Mutating an antibody Fv against a bacterial AtuA-like ferredoxin-fold protein

The starting design is an Fv that sits across the strands and neighbouring loops of a bacterial AtuA-like ferredoxin-fold domain-containing protein. The structures here, and every call on whether binding rises, falls or holds, come from computation rather than experiment.

Target: MKKIKLKDIAHGRSGDKGDAANVGIIAYDDKGFEIIKKHLTTERVKKHFEGICLGKVERFEMPNIRALNFLLHNTLGGGGTVSLKHDAQGKTLAAALLRMEIEV

Starting Fv: VH: EVKLVESGGGLVQPGGSLKLSCAASGITFSDYSMSWVRQTPEKRLEWVAYINSRGNKIYYPDTVKGRFTISRDNAKNSLYLQMSSLRSEDTAMYYCARGSLWSFLGEIMDVWGAGTTVTVSS VL: DIQMTQSPSSLSASLGGKVTITCKASQDNILPIAWYQHKPGKGPRLLIQYISMLMPDIPSRFTGSGSGRDYSFSISNLEPEDIAIYYCLQGEIPLTFGGGTQLEIK

Backbone model:
Amino acid sequence: MKKIKLKDIAHGRSGDKGDAANVGIIAYDDKGFEIIKKHLTTERVKKHFEGICLGKVERFEMPNIRALNFLLHNTLGGGGTVSLKHDAQGKTLAAALLRMEIEV
Amino acid sequence: EVKLVESGGGLVQPGGSLKLSCAASGITFSDYSMSWVRQTPEKRLEWVAYINSRGNKIYYPDTVKGRFTISRDNAKNSLYLQMSSLRSEDTAMYYCARGSLWSFLGEIMDVWGAGTTVTVSS
Amino acid sequence: DIQMTQSPSSLSASLGGKVTITCKASQDNILPIAWYQHKPGKGPRLLIQYISMLMPDIPSRFTGSGSGRDYSFSISNLEPEDIAIYYCLQGEIPLTFGGGTQLEIK
């Protein structure tokens, strides 16, 4: 069993969508994409943002660019302060998710 | 059904002003980034303004910066473009366009209106 | 600014045939590449987003591909309703479009 950091196999961007945030994770290659598809469940992402994301988490896939998009409801408007880093893109959410450790 | 309807186009003299409006229906308007894009008489498409869903990030190309102002009223499901110091090269069909679900990776517009014509006579 | 050089500027092709339109970017590895169809009296219609993702209700005879600086868009089994102007878009701000390609069918 081997631990890896998500940032070692993917990069990311974040943005806002009304009261929610989008967090996109894009794998560097096909191997990384299979890993993130298996390990980045909505339940795991919800737990990672416990106390910040107060609503549901949805996941969307764009396989042709090896990307996952997580929609984190009630994060920028309902997860405490609107000024969660004062960034309408929510870019620190992607960096925070990329620090996750995955056992493969 | 998602629908975007532009209005406010017309004939105006150089140096004049116009305000364009875009009414959105069939969506939660406040969830989406929006852009104005124009088609010139030469059939070129030119992006002229962007506003994020909250209205706190706004961008313009240099060709219109300082002359055009994009704004939105999320309570009225409306997008606006205030144009001033108009020039003959601003003559175009102006489109209102909605950013896609994936717009946080780069703005791609998935729904467009039919446009409103602005003619700046010389 | 990222420039998009689209070619050819016009095309004429036979029904049932295939055409390919290209866009070359002034920078490498642009993910937000889209292809639009534009007909008179209507707004542009998004066909393909993010290089190769086909929009819902768009026939699979429309395809997109590319990497690096070179992006391609193809229409196979050409039909009369495909007469239009086609544009590529790169979606990094500031947004830029290719110069357009007028497609005619003879």

Numbering runs sequentially along each chain, not by an antibody scheme. Binder residues carry VH or VL, and bare residues are the target's.

In CDR-H3, VH L101 and VH W102 lie against the patch around F60, while VH F104 and VH L105 meet R13. VH D31 rests on K17, and VH S53 and VH R54 make polar contacts with D16 and G18. The light chain covers M62, N64 and I65, and VL E92 forms a salt bridge with R13. Each mutant is built on the incumbent, the best design so far, and compared with it.

Mutant 1. W to L at VH position 102, L to F at VH 105 and S to T at VL 52: predicted binding is far below the starting design's. The tryptophan spans F60 to M62 plus L68 and N69, the leucine holds R13, and the serine hydrogen-bonds to N64. The mutant cannot be placed reliably. Leucine probably covers too little of the tryptophan's patch, but any of the mutations could contribute.

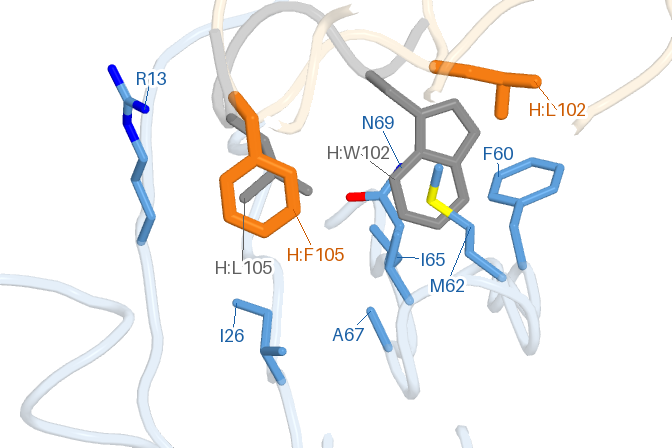
VH W102L and VH L105F near R13, F60, M62 and N69, with old side chains gray, new ones orange and target residues blue. These views use one predicted model apiece and draw its polar contacts as dashes; the text goes by what most predictions agree on, which may be fewer bonds.

Mutant 2. All told, the variant with Y to Q at VH position 32 is predicted to bind more strongly. The tyrosine only grazes K17, whereas glutamine hydrogen-bonds to it, and the backbone of VH D31 gains a bond to K17 too. A slim, flexible amide seems to suit this lysine better than a bulky ring. This becomes the incumbent.

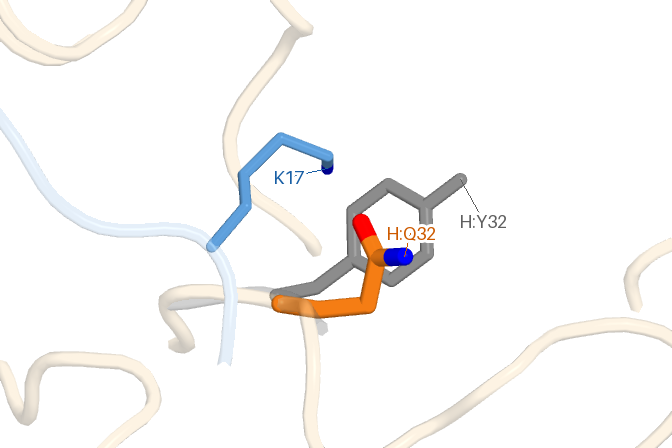
VH Y32Q beside K17.

Mutant 3. The computed affinity conferred by D to E at VH position 31, L to I at VH 101 and Y to F at VL 50 trails the incumbent's by a wide margin. The glutamate keeps the K17 contacts. Isoleucine retains F60 and gains a backbone bond to N69 but leaves K17, and phenylalanine gives up I65. VH R54 also loses L76, and VH F104 loses V23. These conservative swaps may add up to a looser fit.

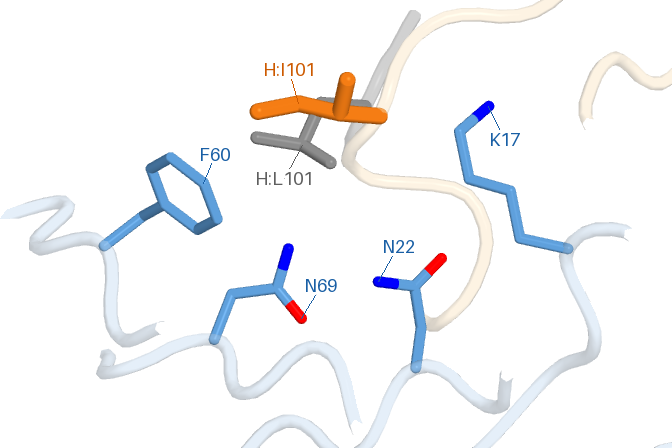
VH L101I with K17, N22, F60 and N69.

Mutant 4. Bottom line on L to K at VH position 105, G to R at VH 106 and S to T at VL 52: much poorer predicted binding. In the incumbent, the leucine lies against R13, the glycine brushes it, and the serine bonds to N64. No dependable pose emerges for the mutant. Repulsion between R13 and the new positive charges is a plausible cause.

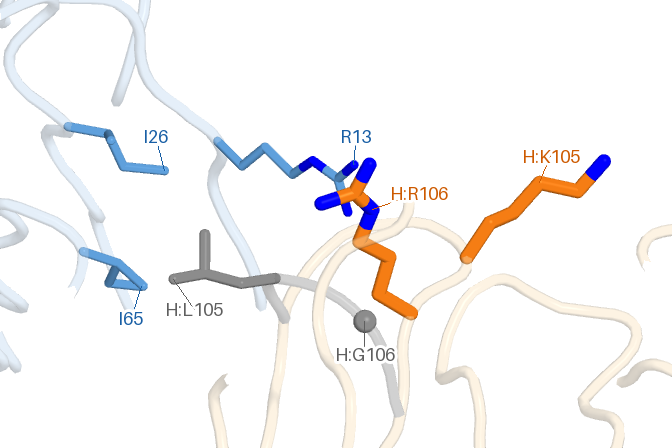
VH L105K and VH G106R laid onto the earlier pose, near R13, I26 and I65.

Mutant 5. The variant with S to R at VH position 53 and W to L at VH 102 is expected to be a far worse binder than the incumbent. The small serine bonds to D16 and the G18 backbone, where arginine may not fit, and leucine again replaces the broad ring over F60 and M62. The new arrangement is uncertain. Both mutants with this leucine fare badly, though neither isolates it.

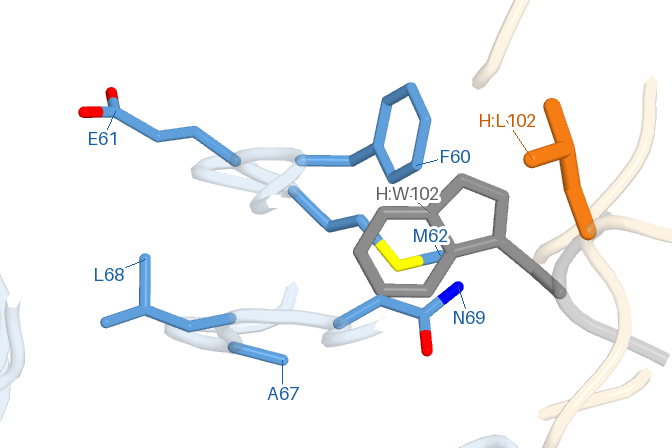
VH W102L with F60, E61, M62, A67, L68 and N69.

Mutant 6. Q to V at VL position 49 and M to K at VL 53: modelled binding drops sharply. The framework glutamine only skims M62, while the binder's methionine rests against it. The mutant has no trustworthy placement, so I can only suggest that a charge sits poorly beside this nonpolar side chain, or that valine disturbs the loop's support.

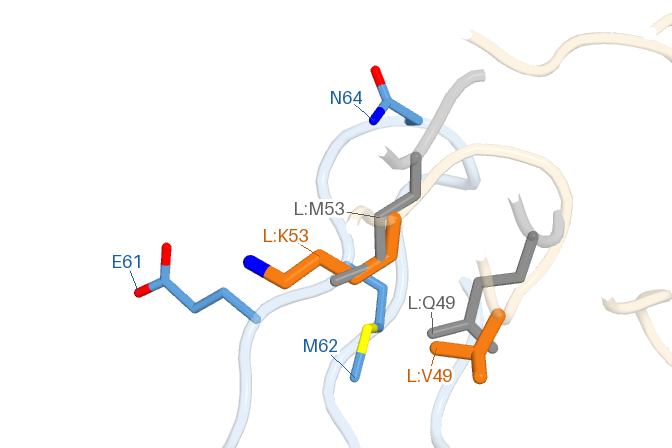
VL M53K and VL Q49V near E61, M62 and N64.

Mutant 7. Overall, the variant with F to E at VH position 104 is predicted to bind far more weakly. The phenylalanine lies across R13, S14, N22, V23, G24 and N69, and with glutamate no convincing complex forms. Here the loss belongs to one mutation. G24 has no side chain, which probably leaves a flat floor for a ring. A carboxylate would cover it poorly and be costly to bury, even near R13.

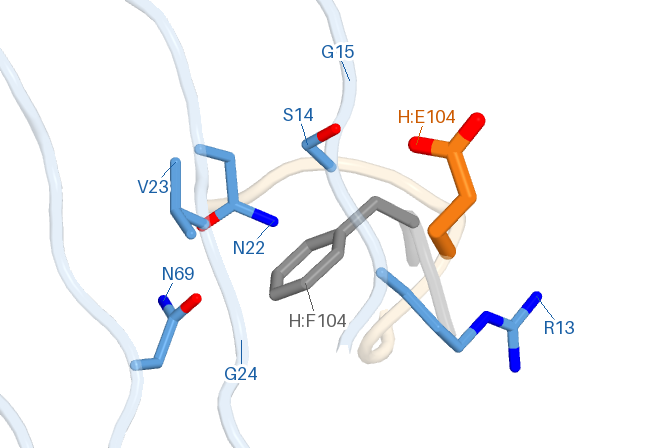
VH F104E against R13, S14, G15, N22, V23, G24 and N69.

Mutant 8. The predicted affinity with G to E at VH position 106 and S to N at VL 52 falls well short of the incumbent's. The pose shifts. Where glycine brushed R13, glutamate bonds to the D16 backbone, and the asparagine trades serine's N64 bond for a glancing touch on I65. VH S103 and VH F104 gain contacts, but VH S53 loses its bond to D16, and VH D31 and VH L101 lose interactions with K17. The gains apparently do not cover the losses.

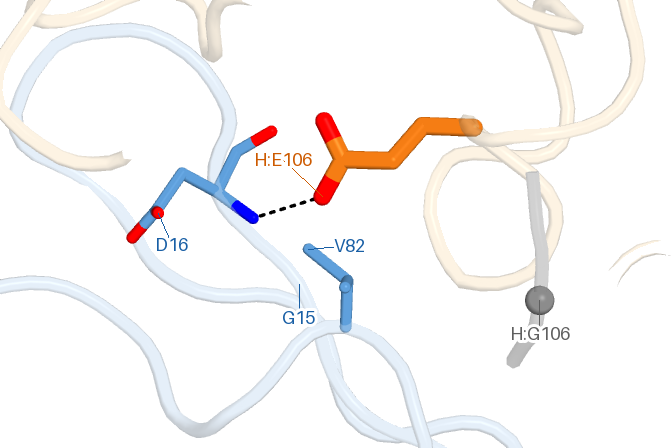
VH G106E near G15, D16 and V82, with the old binder laid onto the new pose.

Mutant 9. The upshot of L to V at VH position 105 and Y to K at VL 50: far poorer computed binding. The leucine holds R13, and the tyrosine covers M62 and I65 while its backbone bonds to N64. The mutant's position is unresolved. Valine has less reach, and lysine puts charge on a greasy patch, so either could be responsible.

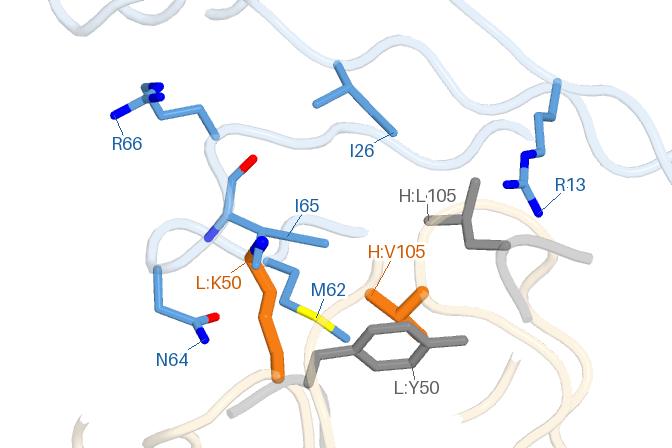
VL Y50K and VH L105V laid onto the earlier pose, near R13, M62, N64 and I65.

Mutant 10. Against this target, the variant with D to S at VH position 31 and N to S at VH 52 is a much worse predicted binder than the incumbent. The aspartate's hold on K17 fades to light contact with K17 and G18, and the asparagine's hydrogen bond to D16 disappears. VH S53 loses D16 as well, VH R54 loses L76, and VH F104 loses S14. The serines look too short to keep this loop engaged.

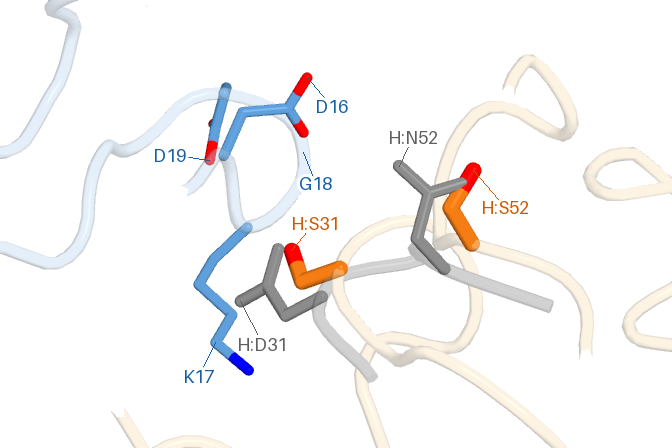
VH D31S and VH N52S beside D16, K17, G18 and D19.

Mutant 11. F to V at VH position 104, L to F at VL 31 and M to Q at VL 53: predicted binding is down steeply. Valine keeps R13, S14 and N22 but misses V23, G24 and N69. The new VL phenylalanine leaves I65 and just reaches I26, while glutamine preserves the M62 contact. VH L101 gains L71, but VH L105 lets go of R13. Valine's smaller footprint fits the idea from mutant 7 that this site wants a ring, though the other mutations cloud the test.

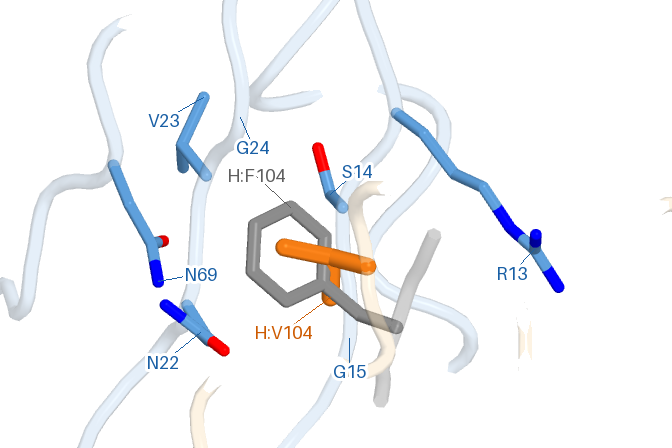
VH F104V against R13, S14, G15, N22, V23, G24 and N69.

Mutant 12. On balance, the variant with R to K at VH position 54 and I to N at VL 30 binds more strongly in the model. The pose shifts, and lysine forms a salt bridge with D19 in place of arginine's contacts with D16 and L76. The asparagine lightly touches H11, where isoleucine had no lasting partner. VH K57 now pairs with D16, and VH W102 adds K17 and L71, although VH D31 and VH L101 lose interactions with K17 and VH S53 loses its D16 bond. The benefit may come from this reseating as a whole. Both mutations carry forward.

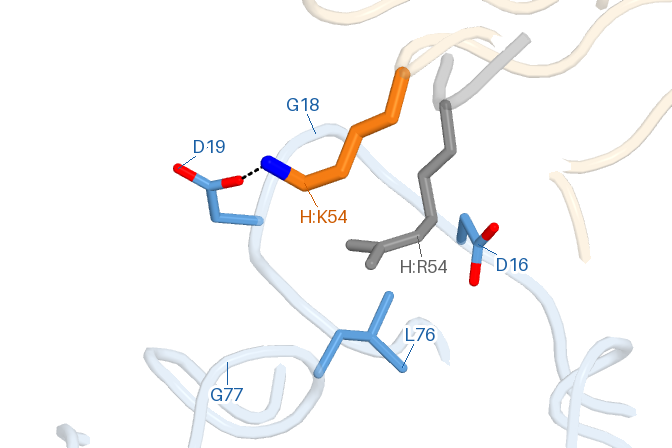
VH R54K with D16, G18, D19, L76 and G77.

Mutant 13. The expected affinity with N to S at VH position 52 trails that of the incumbent. Asparagine hydrogen-bonds to D16, while serine hardly reaches it, and VL Y50 also loses contact with R13. This isolates one mutation from mutant 10, on a newer background, and suggests that the amide's extra length matters.

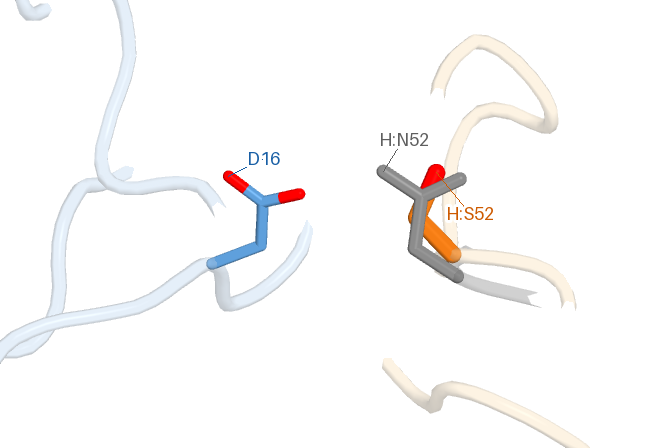
VH N52S beside D16.

Mutant 14. Bottom line on K to R at VH position 54, K to F at VH 57 and M to E at VL 55: improved predicted binding. The restored arginine gives up the D19 salt bridge, bonds to the backbones of G18, L76 and A88, and lies against G18 and L76. Phenylalanine swaps the D16 salt bridge for contact with Q89. Neither residue at VL 55 has a steady target contact. Elsewhere, VH Y50 bonds to Q89, VH E107 pairs with K91, and VH D31 settles against K17. With mutant 12 in mind, the better residue at VH 54 probably depends on its neighbours and the pose. All three mutations join the incumbent.

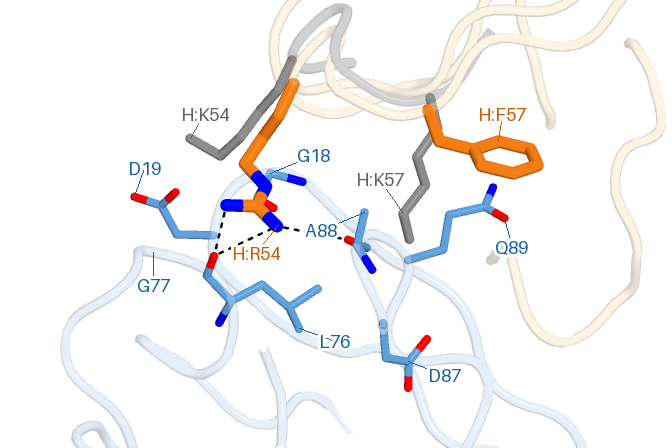
VH K54R and VH K57F near G18, D19, L76, A88 and Q89.

Mutant 15. The variant with R to Y at VH position 54 and P to Q at VL 32 is predicted to be a far worse binder than the incumbent. No reliable pose is found. Tyrosine is unlikely to reproduce arginine's fan of bonds to the G18, L76 and A88 backbones, and losing the proline that rests on R13 may also loosen CDR-L1.

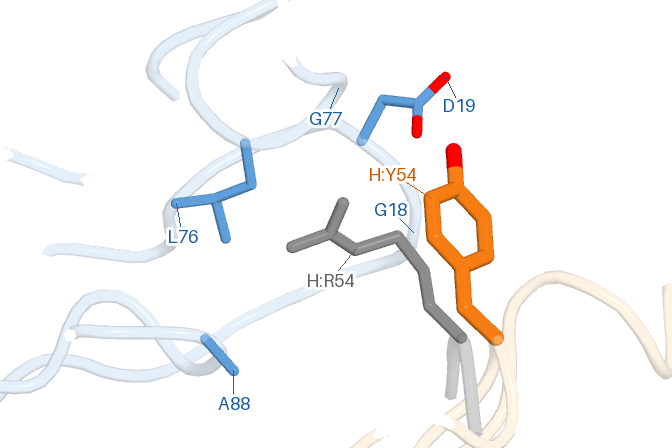
VH R54Y laid onto the earlier pose, near G18, D19, L76, G77 and A88.

Mutant 16. D to E at VH position 31, L to Y at VH 105 and M to S at VL 53: computed binding is heavily down. In the incumbent, the aspartate leans on K17, the methionine on I65, and the leucine only skirts R13, M62 and I65. The mutant cannot be positioned with confidence. Tyrosine may crowd that space or serine may leave I65 uncovered, but the contacts do not settle it.

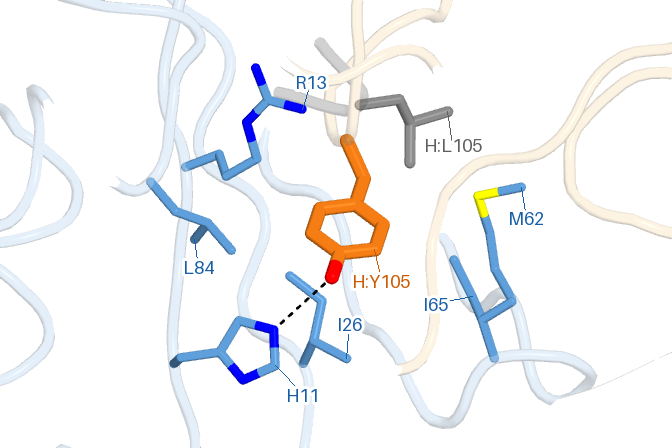
VH L105Y among H11, R13, I26, M62, I65 and L84.

Mutant 17. All told, the variant with F to K at VH position 57 and S to G at VH 103 is predicted to bind much more weakly. Lysine regains the D16 salt bridge but abandons Q89. Glycine keeps the backbone bond to N22 while losing serine's contact with G15 and bond to the D16 backbone. VL N30 gains H11, but VH Y50 loses Q89, VH R54 loses L76, and VH D31 loses K17. The salt bridge seems a poor trade for that network.

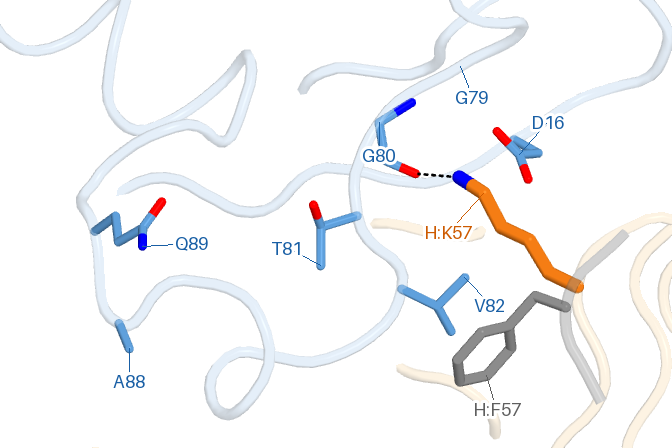
VH F57K with D16, V82, A88 and Q89.

The best design overall is mutant 14, with a confidently modelled interface and far better predicted binding than the start. Its net mutations are Y to Q at VH 32, K to F at VH 57, I to N at VL 30 and M to E at VL 55.

Final Fv: VH: EVKLVESGGGLVQPGGSLKLSCAASGITFSDQSMSWVRQTPEKRLEWVAYINSRGNFIYYPDTVKGRFTISRDNAKNSLYLQMSSLRSEDTAMYYCARGSLWSFLGEIMDVWGAGTTVTVSS VL: DIQMTQSPSSLSASLGGKVTITCKASQDNNLPIAWYQHKPGKGPRLLIQYISMLEPDIPSRFTGSGSGRDYSFSISNLEPEDIAIYYCLQGEIPLTFGGGTQLEIK

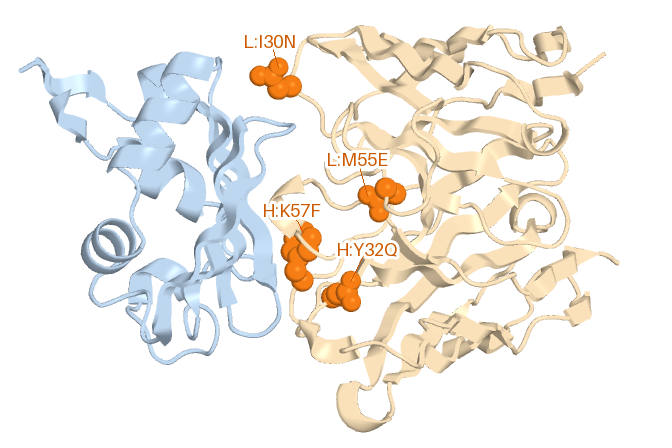
The final complex, with the target pale blue, the binder pale orange and side chains that differ from the start as orange spheres.

So what does this target want? The predictions favor large aromatics at the tip of CDR-H3: VH F104 over R13, N22, G24 and I26, and VH W102 over F60, M62 and L71. Around D16 and G18, they favor hydrogen bonders of the right length, namely VH N52, VH S53 and VH S103. Glutamine is preferred to tyrosine at VH 32, although its K17 bond is not among the final contacts.

In the final pose, VH R54 bonds to loop backbones, VH F57 and VH Y50 engage Q89, and the acidic VH E107 and VL E92 pair with K91 and R13. VL Y50 and VL M53 supply nonpolar cover for I65.

The predictions argue most directly against an acid at VH 104 and against shortening VH N52 to serine. More tentatively, since these mutations came in combinations, they discourage shrinking the aromatics, replacing VH L105, adding positive charge beside R13 or M62, and buying a salt bridge at the cost of surrounding contacts.